The target is the Mog1p/PsbP-like protein from Ustilaginomycotina.

Target sequence: MSETRDLFGGAITAQFPTGFLDASQLRQVPDNQEVLIRNDSDVSCIIEVLQLATEEGAGQDLDKAIRFHFGSLAHDNSASSSNIESVRHLEPAPSTVQHEEPAPTPRPSLLVGTQVIKKFGKATEPDDLVRIRLALWRLEGKSVDLVMSLNEPLPRGTAAEAAPSADLDAAFEQAAASLKIRDWSLFA

Starting minibinder: MKLTLGEVLDLAAEIADELGFSEEERDALLRRAFEVYARENISNSRALETADDPPPEREAVVRR

Folding the sequences together gives this model.
């Protein structure tokens, strides 16, 4: 079951599955983020408005840009290891008529990977294995990278056997493909 | 043995109702329960940031 979800006060919308709680209902979330947590699992989704990345060749190469953002997240997570499984770049949708709004939303790059994240203060517990789906919209005219991450914790030793991933794969791809910037004044 | 976020919040709300908490006390309990849940179960450090934390190095300014 999916619905159109308002992000950043409706300046951004996406088709997103039901059952995610908006964390801002329970704590103050930074202004540049939307944080959603699924109410029946440990799955979280973060949408972030970030400075356009130019490090490590990211300014000139979409593949390097999304890989940079994955690595930046691994650093912030203090990941002990990480792996990129796939990267792809969505093509513009075919159309027989071009009459879209004056400022169309660019098509995102998509990445799937995993990170092994050491739990802070819990030396006796195993590290988390987390599958991360990442989407990147480069908004060069605003010097912004819009980043969405879907974070799926996995039990250790089951990454290849994680059957529920198919529902999350489809949900993430729908959210990424449907994301639309409604009000570009958000970025300035 | 492990509760979901929804179950944790439902349990906290049931306890608050049984004990006759004011709305303020109930909200505080729910926020505390959420905080405990998130720190134990959410595996993304950026999802745990609050408006009181220093802004991330890469944050861009938005108008909301």
């Amino acid at each position: 079951m999916s619905e159109t979800r308002d992000l950043f006060g409706g300046a951004i919308t996406a088709q997103f599955p039901t059952g995610f709680l908006d964390a801002s209902q329970l704590r103050q979330v930074p202004d540049n983020q939307e944080v959603l947590i699924r109410n029946d699992s440990d799955v979280s989704c973060i949408i972030e408005v970030l400075q356009l990345a130019t490090e490590e060749g990211a300014g000139q190469d979409l593949d390097k840009a999304i890989r940079f953002h994955f690595g930046s997240l691994a650093h912030d997570n203090s990941a002990s290891s990480s792996n990129i499984e796939s990267v792809r770049h969505l093509e513009p949708a075919p159309s027989t008529v071009q009459h879209e709004e004056p400022a169309p939303t660019p098509r995102p790059s998509l990445l799937v990977g995993t990170q092994v994240i050491k739990k802070f203060g819990k030396a006796t517990e195993p590290d988390d294995l987390v599958r991360i789906r990442l989407a990147l919209w480069r908004l060069e005219g605003k010097s912004v990278d819009l980043v969405m991450s879907l974070n799926e914790p996995l039990p250790r030793g089951t990454a290849a056997e994680a059957a529920p991933s198919a529902d999350l794969d489809a949900a993430f791809e729908q959210a990424a493909a449907s994301l639309k910037i409604r009000d570009w004044s958000l970025f300035a | 043995m492990k509760l979901t976020l929804g179950e944790v919040l439902d349990l906290a709300a049931e306890i608050a109702d049984e004990l006759g908490f004011s709305e303020e006390e109930r909200d505080a309990l729910l926020r505390r329960a959420f905080e405990v849940y998130a720190r134990e179960n959410i595996s993304n450090s950026r999802a745990l940031e609050t408006a009181d934390d220093p802004p991330p190095e890469r944050e861009a300014v938005v108008r909301r």

None of these binders has been made or assayed, so every structure and every effect on binding is a prediction.

The first mutant carries D52S, in the binder's long C-terminal loop, and ranks higher than the starting design. The aspartate only grazes target Q28, and the serine has no lasting partner. Binder E40 gains contact with target K122 while binder A51 lets go of target Q28, so the contacts offer no clear explanation. This becomes the running best.

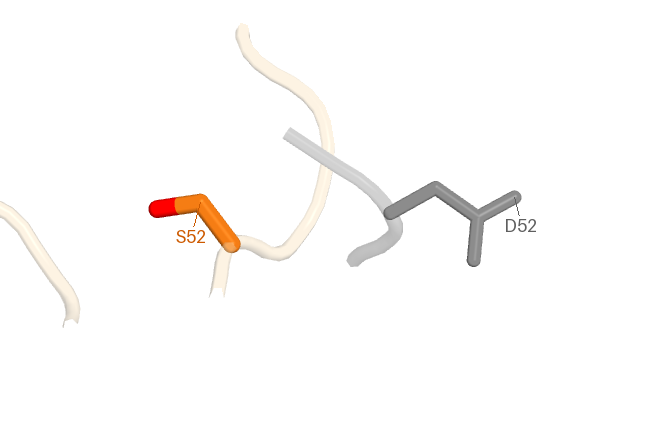
D52S, with the old binder laid onto the new pose, the old side chain gray and the new one orange; target residues, blue in other close-ups, are too distant to be drawn. Throughout, dashed lines are the polar contacts of just the one model drawn; the text follows the consensus of the predictions, so the two can differ.

R58M, further along the loop, scores far below the running best. The arginine forms salt bridges with target E48 and D76, lies against L50 and pairs its backbone with that of Q51. With methionine, the binder cannot be placed reliably, plausibly because a neutral side chain leaves those carboxylates short of a partner.

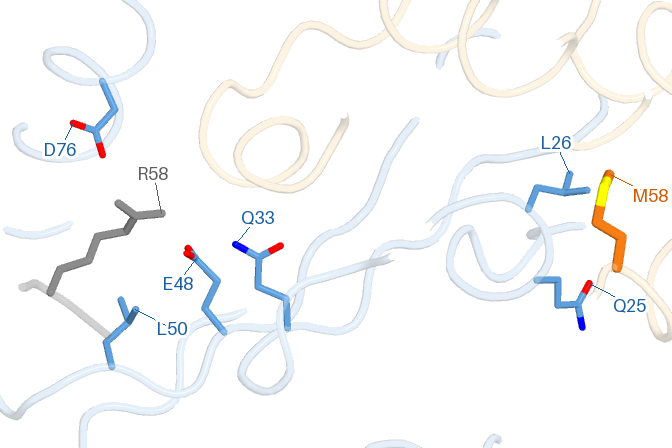
R58M laid onto the earlier pose, near target Q33, E48, L50 and D76.

Next door, E59Y ranks higher and is kept. The glutamate touches target N32 and hydrogen-bonds through its backbone to target Q51. Tyrosine preserves both contacts and also reaches target P30 and L50, suggesting that its ring covers nonpolar surface poorly suited to a carboxylate.

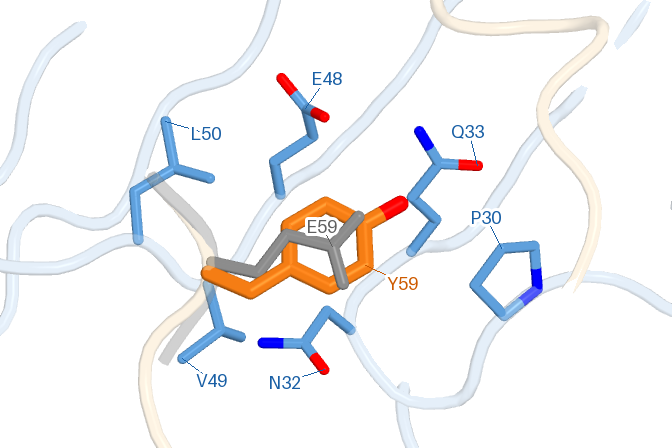
E59Y among target P30, N32 and L50.

Combining F34A in the second helix with R46S in the loop gives a mutant that ranks far lower. Binder F34 rests on target A23, L26, R27 and I37. Binder R46 forms salt bridges with target E48 and D76, hydrogen-bonds to S72 and leans on L73. With both side chains cut short, no dependable complex emerges, and this mutant alone cannot apportion the damage.

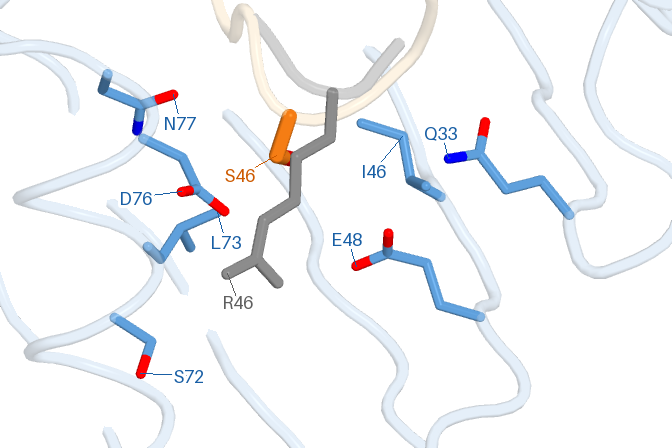
R46S in the double mutant, with target E48, S72, L73 and D76.

R31M in the second helix, paired with R46V, also scores far below the running best. Methionine stays against target L26 but loses the arginine's hydrogen bond to that residue's backbone. Valine finds target I46 and L73 while giving up the salt bridges and hydrogen bonds of binder R46. That looks a poor trade in an acidic site, though either substitution could contribute.

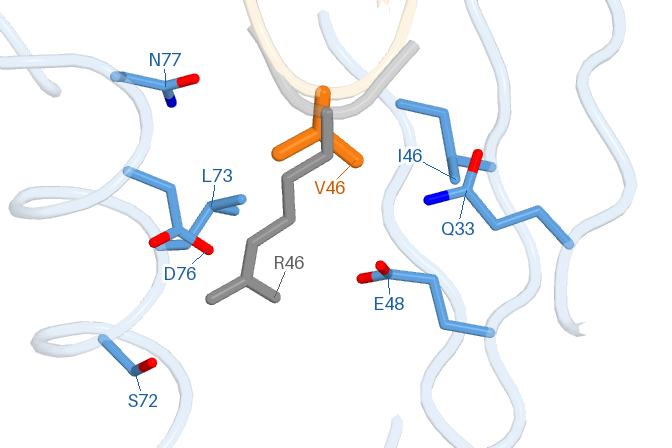
R46V beside target I46, E48, L73 and D76.

On its own, R46S ranks far lower. The serine touches only target I46, and the links to target E48, D76 and S72 disappear. Removing this arginine is therefore very costly even with binder F34 intact.

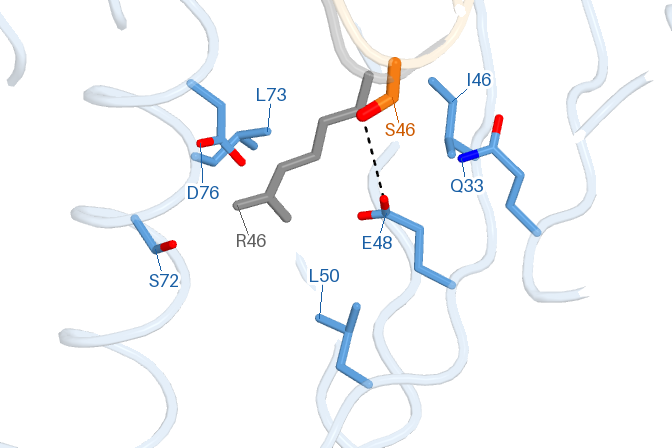
R46S alone, with target I46, E48, S72 and D76.

R46K scores far below the running best too. Lysine retains the salt bridges to target E48 and D76, but loses the hydrogen bonds to S72 and Q33 and the contact with L73. Positive charge is apparently not enough. The site seems to need arginine's broad guanidinium group, which can donate hydrogen bonds to several partners in one plane.

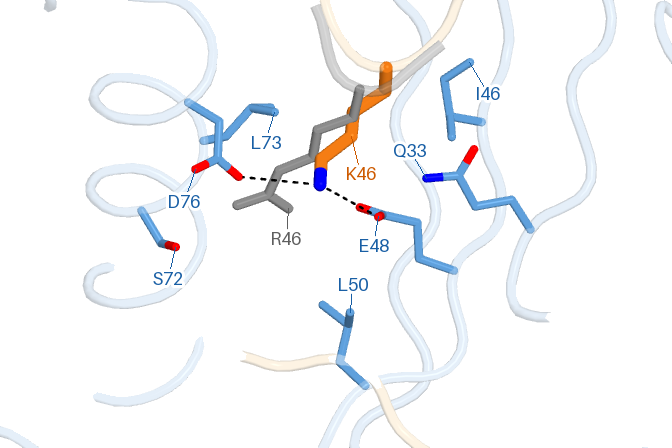
R46K with target Q33, E48, S72, L73 and D76.

With R31Y, the design ranks lower. The arginine lies along target L26 and hydrogen-bonds to its backbone, whereas tyrosine moves over to target R27. Losing that hold on L26 probably outweighs anything the ring adds.

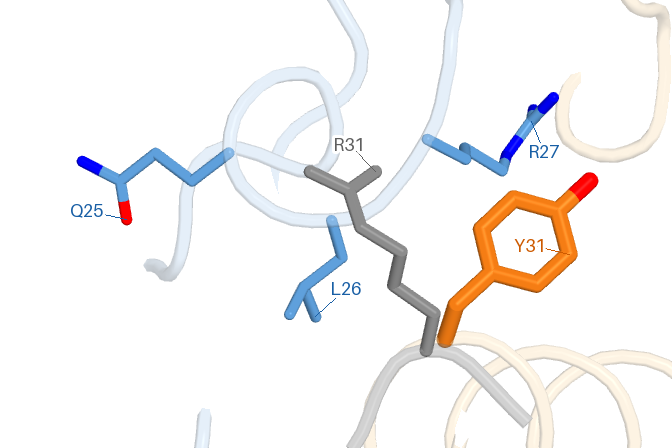
R31Y near target Q25, L26 and R27.

T4V, just before the first helix, and A38L, in the second, together score far above the running best. Valine gives up threonine's hydrogen bond to the backbone of target N39, but keeps contact with D40 and adds S41. Leucine reaches target R27 from a position where alanine had no regular partner. Binder I42, S45 and L48 also settle against target F120. A closer fit across this region may explain the gain, but neither substitution is tested alone. Both are carried forward.

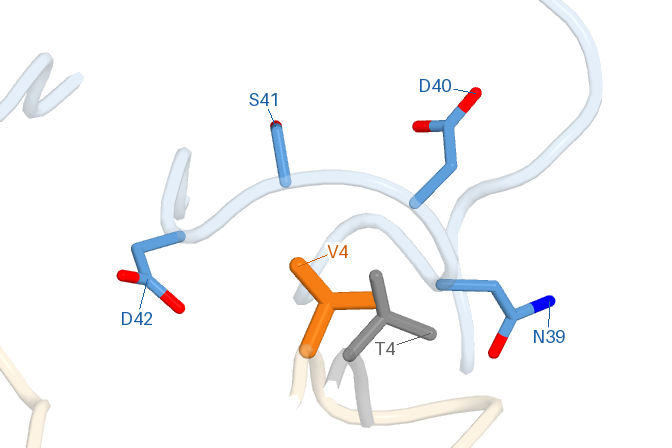
T4V alongside target N39, D40, S41 and D42.

The mutant with L5Y in the first helix and A60I in the loop ranks far lower. Binder L5 spans target L21 and I37, and tyrosine keeps only I37. Isoleucine reaches target V144 but loses alanine's backbone hydrogen bond to target N32, while binder Y59 loses its own to target Q51. Extra bulk may be unwelcome at either position.

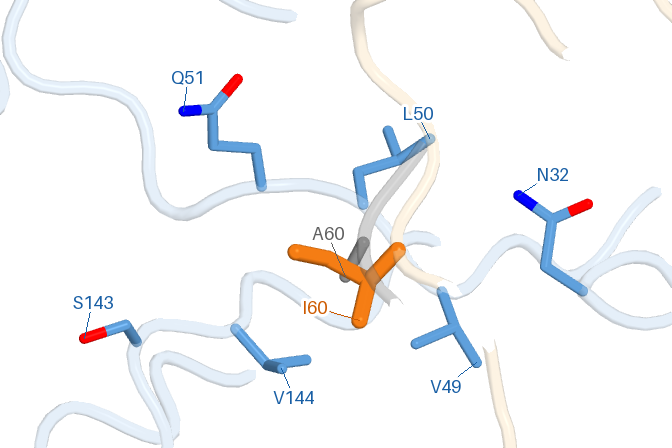
A60I with target N32, V49, L50, Q51 and V144.

L9H, also in the first helix, scores below the running best. Leucine meets target L26, while histidine makes no persistent contact. The more polar ring is presumably a poor replacement in a leucine-to-leucine pairing.

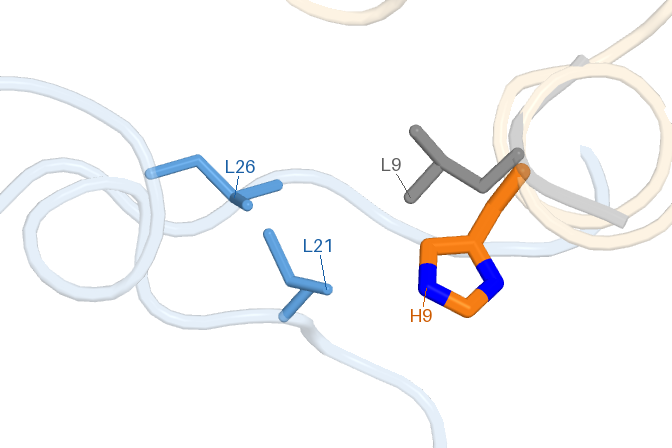
L9H near target L21 and L26.

F34R ranks far lower. The phenylalanine covers target L21, A23, L26, R27 and I37, of which arginine keeps only L26. Binder L5 and L9 also lose their hydrophobic partners, which suggests that the ring organizes a nonpolar cluster that a flexible, charged side chain cannot hold together.

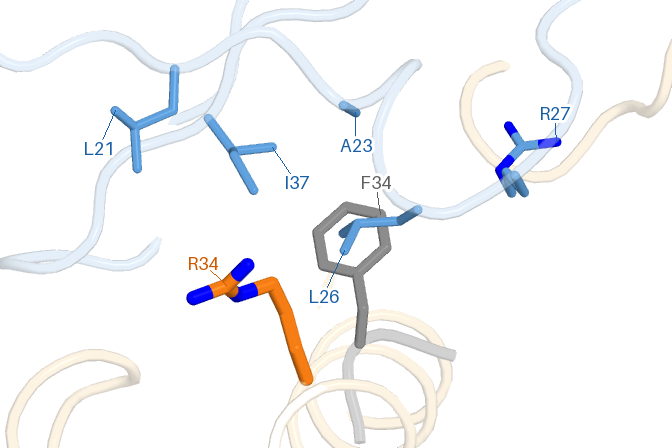
F34R amid target L21, A23, L26, R27 and I37.

Together, F34Y and the loop substitution L48N score far below the running best. Tyrosine keeps the phenylalanine's partners except target L21. Binder L48 sits against target F120 and makes a backbone hydrogen bond to target R27, but asparagine merely brushes both. The salt bridge from binder E35 to target R27 also goes. Each substitution adds polarity at a nonpolar contact, and either could be responsible.

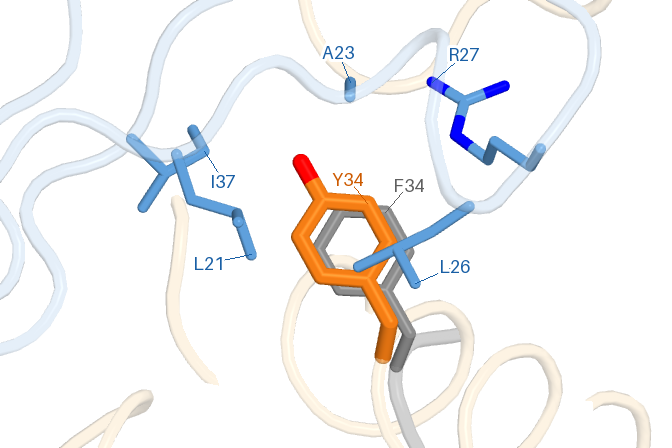
F34Y with target L21, A23, L26, R27 and I37.

Y37E, in the second helix, ranks far lower. The tyrosine hydrogen-bonds to target D42, and the mutant yields no trustworthy binding geometry. A likely reason is that glutamate replaces a hydrogen-bond donor with a negative charge facing another carboxylate.

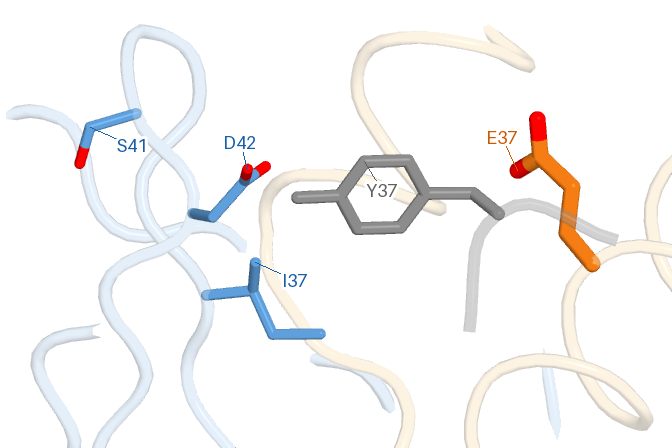
Y37E laid onto the earlier pose, beside target I37, S41 and D42.

The A60V mutant scores below the running best. Valine keeps alanine's contacts with target V49, L50 and Q51 and adds V144, but the backbone hydrogen bonds to target N32 and V49 are gone. As may have happened with isoleucine, a branched side chain seems to hinder the main chain's close approach.

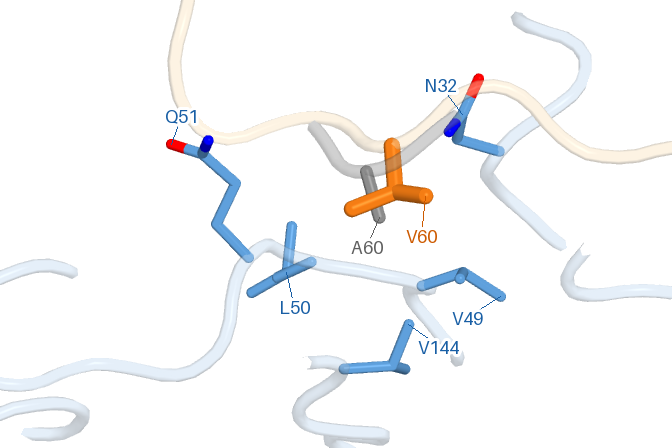
A60V among target N32, V49, L50, Q51 and V144.

Pairing E40N in the second helix with S43Y in the loop gives a design that ranks far lower. Asparagine trades the salt bridge with target K122 for a backbone hydrogen bond to target K119. Tyrosine keeps serine's contacts with target V130 and P153 and adds I117, K119 and a hydrogen bond to D128, while binder I42 and S45 come away from target F120. The lost salt bridge or a disturbed loop may outweigh the added contacts, but the two substitutions cannot be separated.

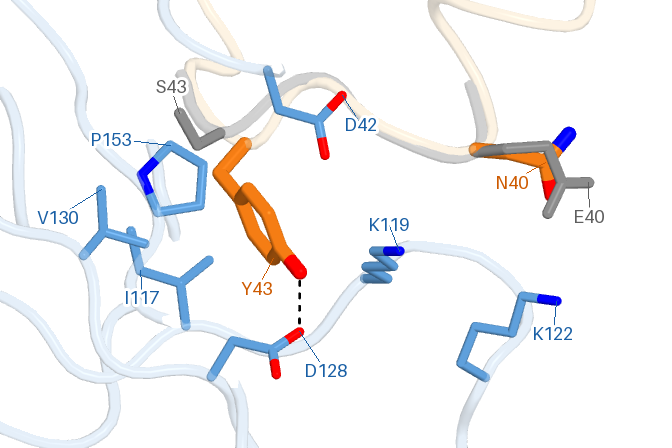
S43Y and E40N, with target I117, K119, K122, D128, V130 and P153.

The best design overall carries T4V, A38L, D52S and E59Y. It ranks far higher than the start, and its interface is predicted with confidence.

Final sequence: MKLVLGEVLDLAAEIADELGFSEEERDALLRRAFEVYLRENISNSRALETASDPPPERYAVVRR

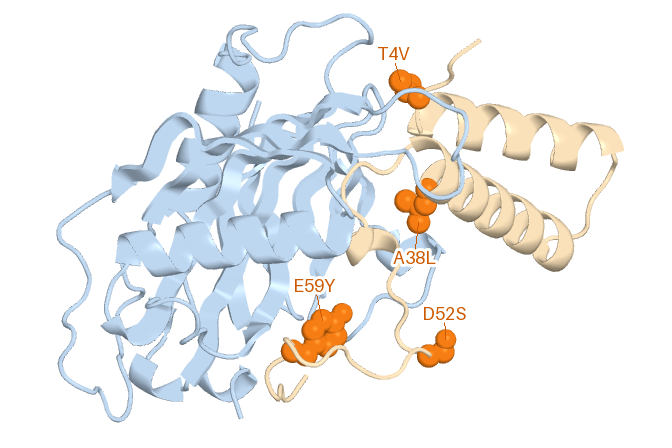
The final complex, with the target pale blue, the binder pale orange and the side chains that differ from the start as orange spheres.

The predictions favor a binder with both a charged and a hydrophobic anchor. The charged one is arginine at binder position 46, engaging target E48, D76 and S72, where even lysine falls far short; binder R58 shares the same acidic patch. The hydrophobic one is binder F34, supported by L5 and L9, over target L21, L26 and I37. Around these, the models prefer hydrogen-bond donors at binder R31 and Y37, facing the backbone of target L26 and the side chain of target D42, respectively. They also prefer tyrosine at binder 59, over target P30 and L50, and a small alanine at binder 60, where the backbone pairs with the target's strand.

Binder V4 and L38 are favored as a pair, and S52 for reasons the contacts leave open. The changes to avoid are charge or polarity in the hydrophobic cluster, an acid at binder 37 facing target D42, and branched bulk at binder 60 that gains contact at the expense of backbone hydrogen bonds.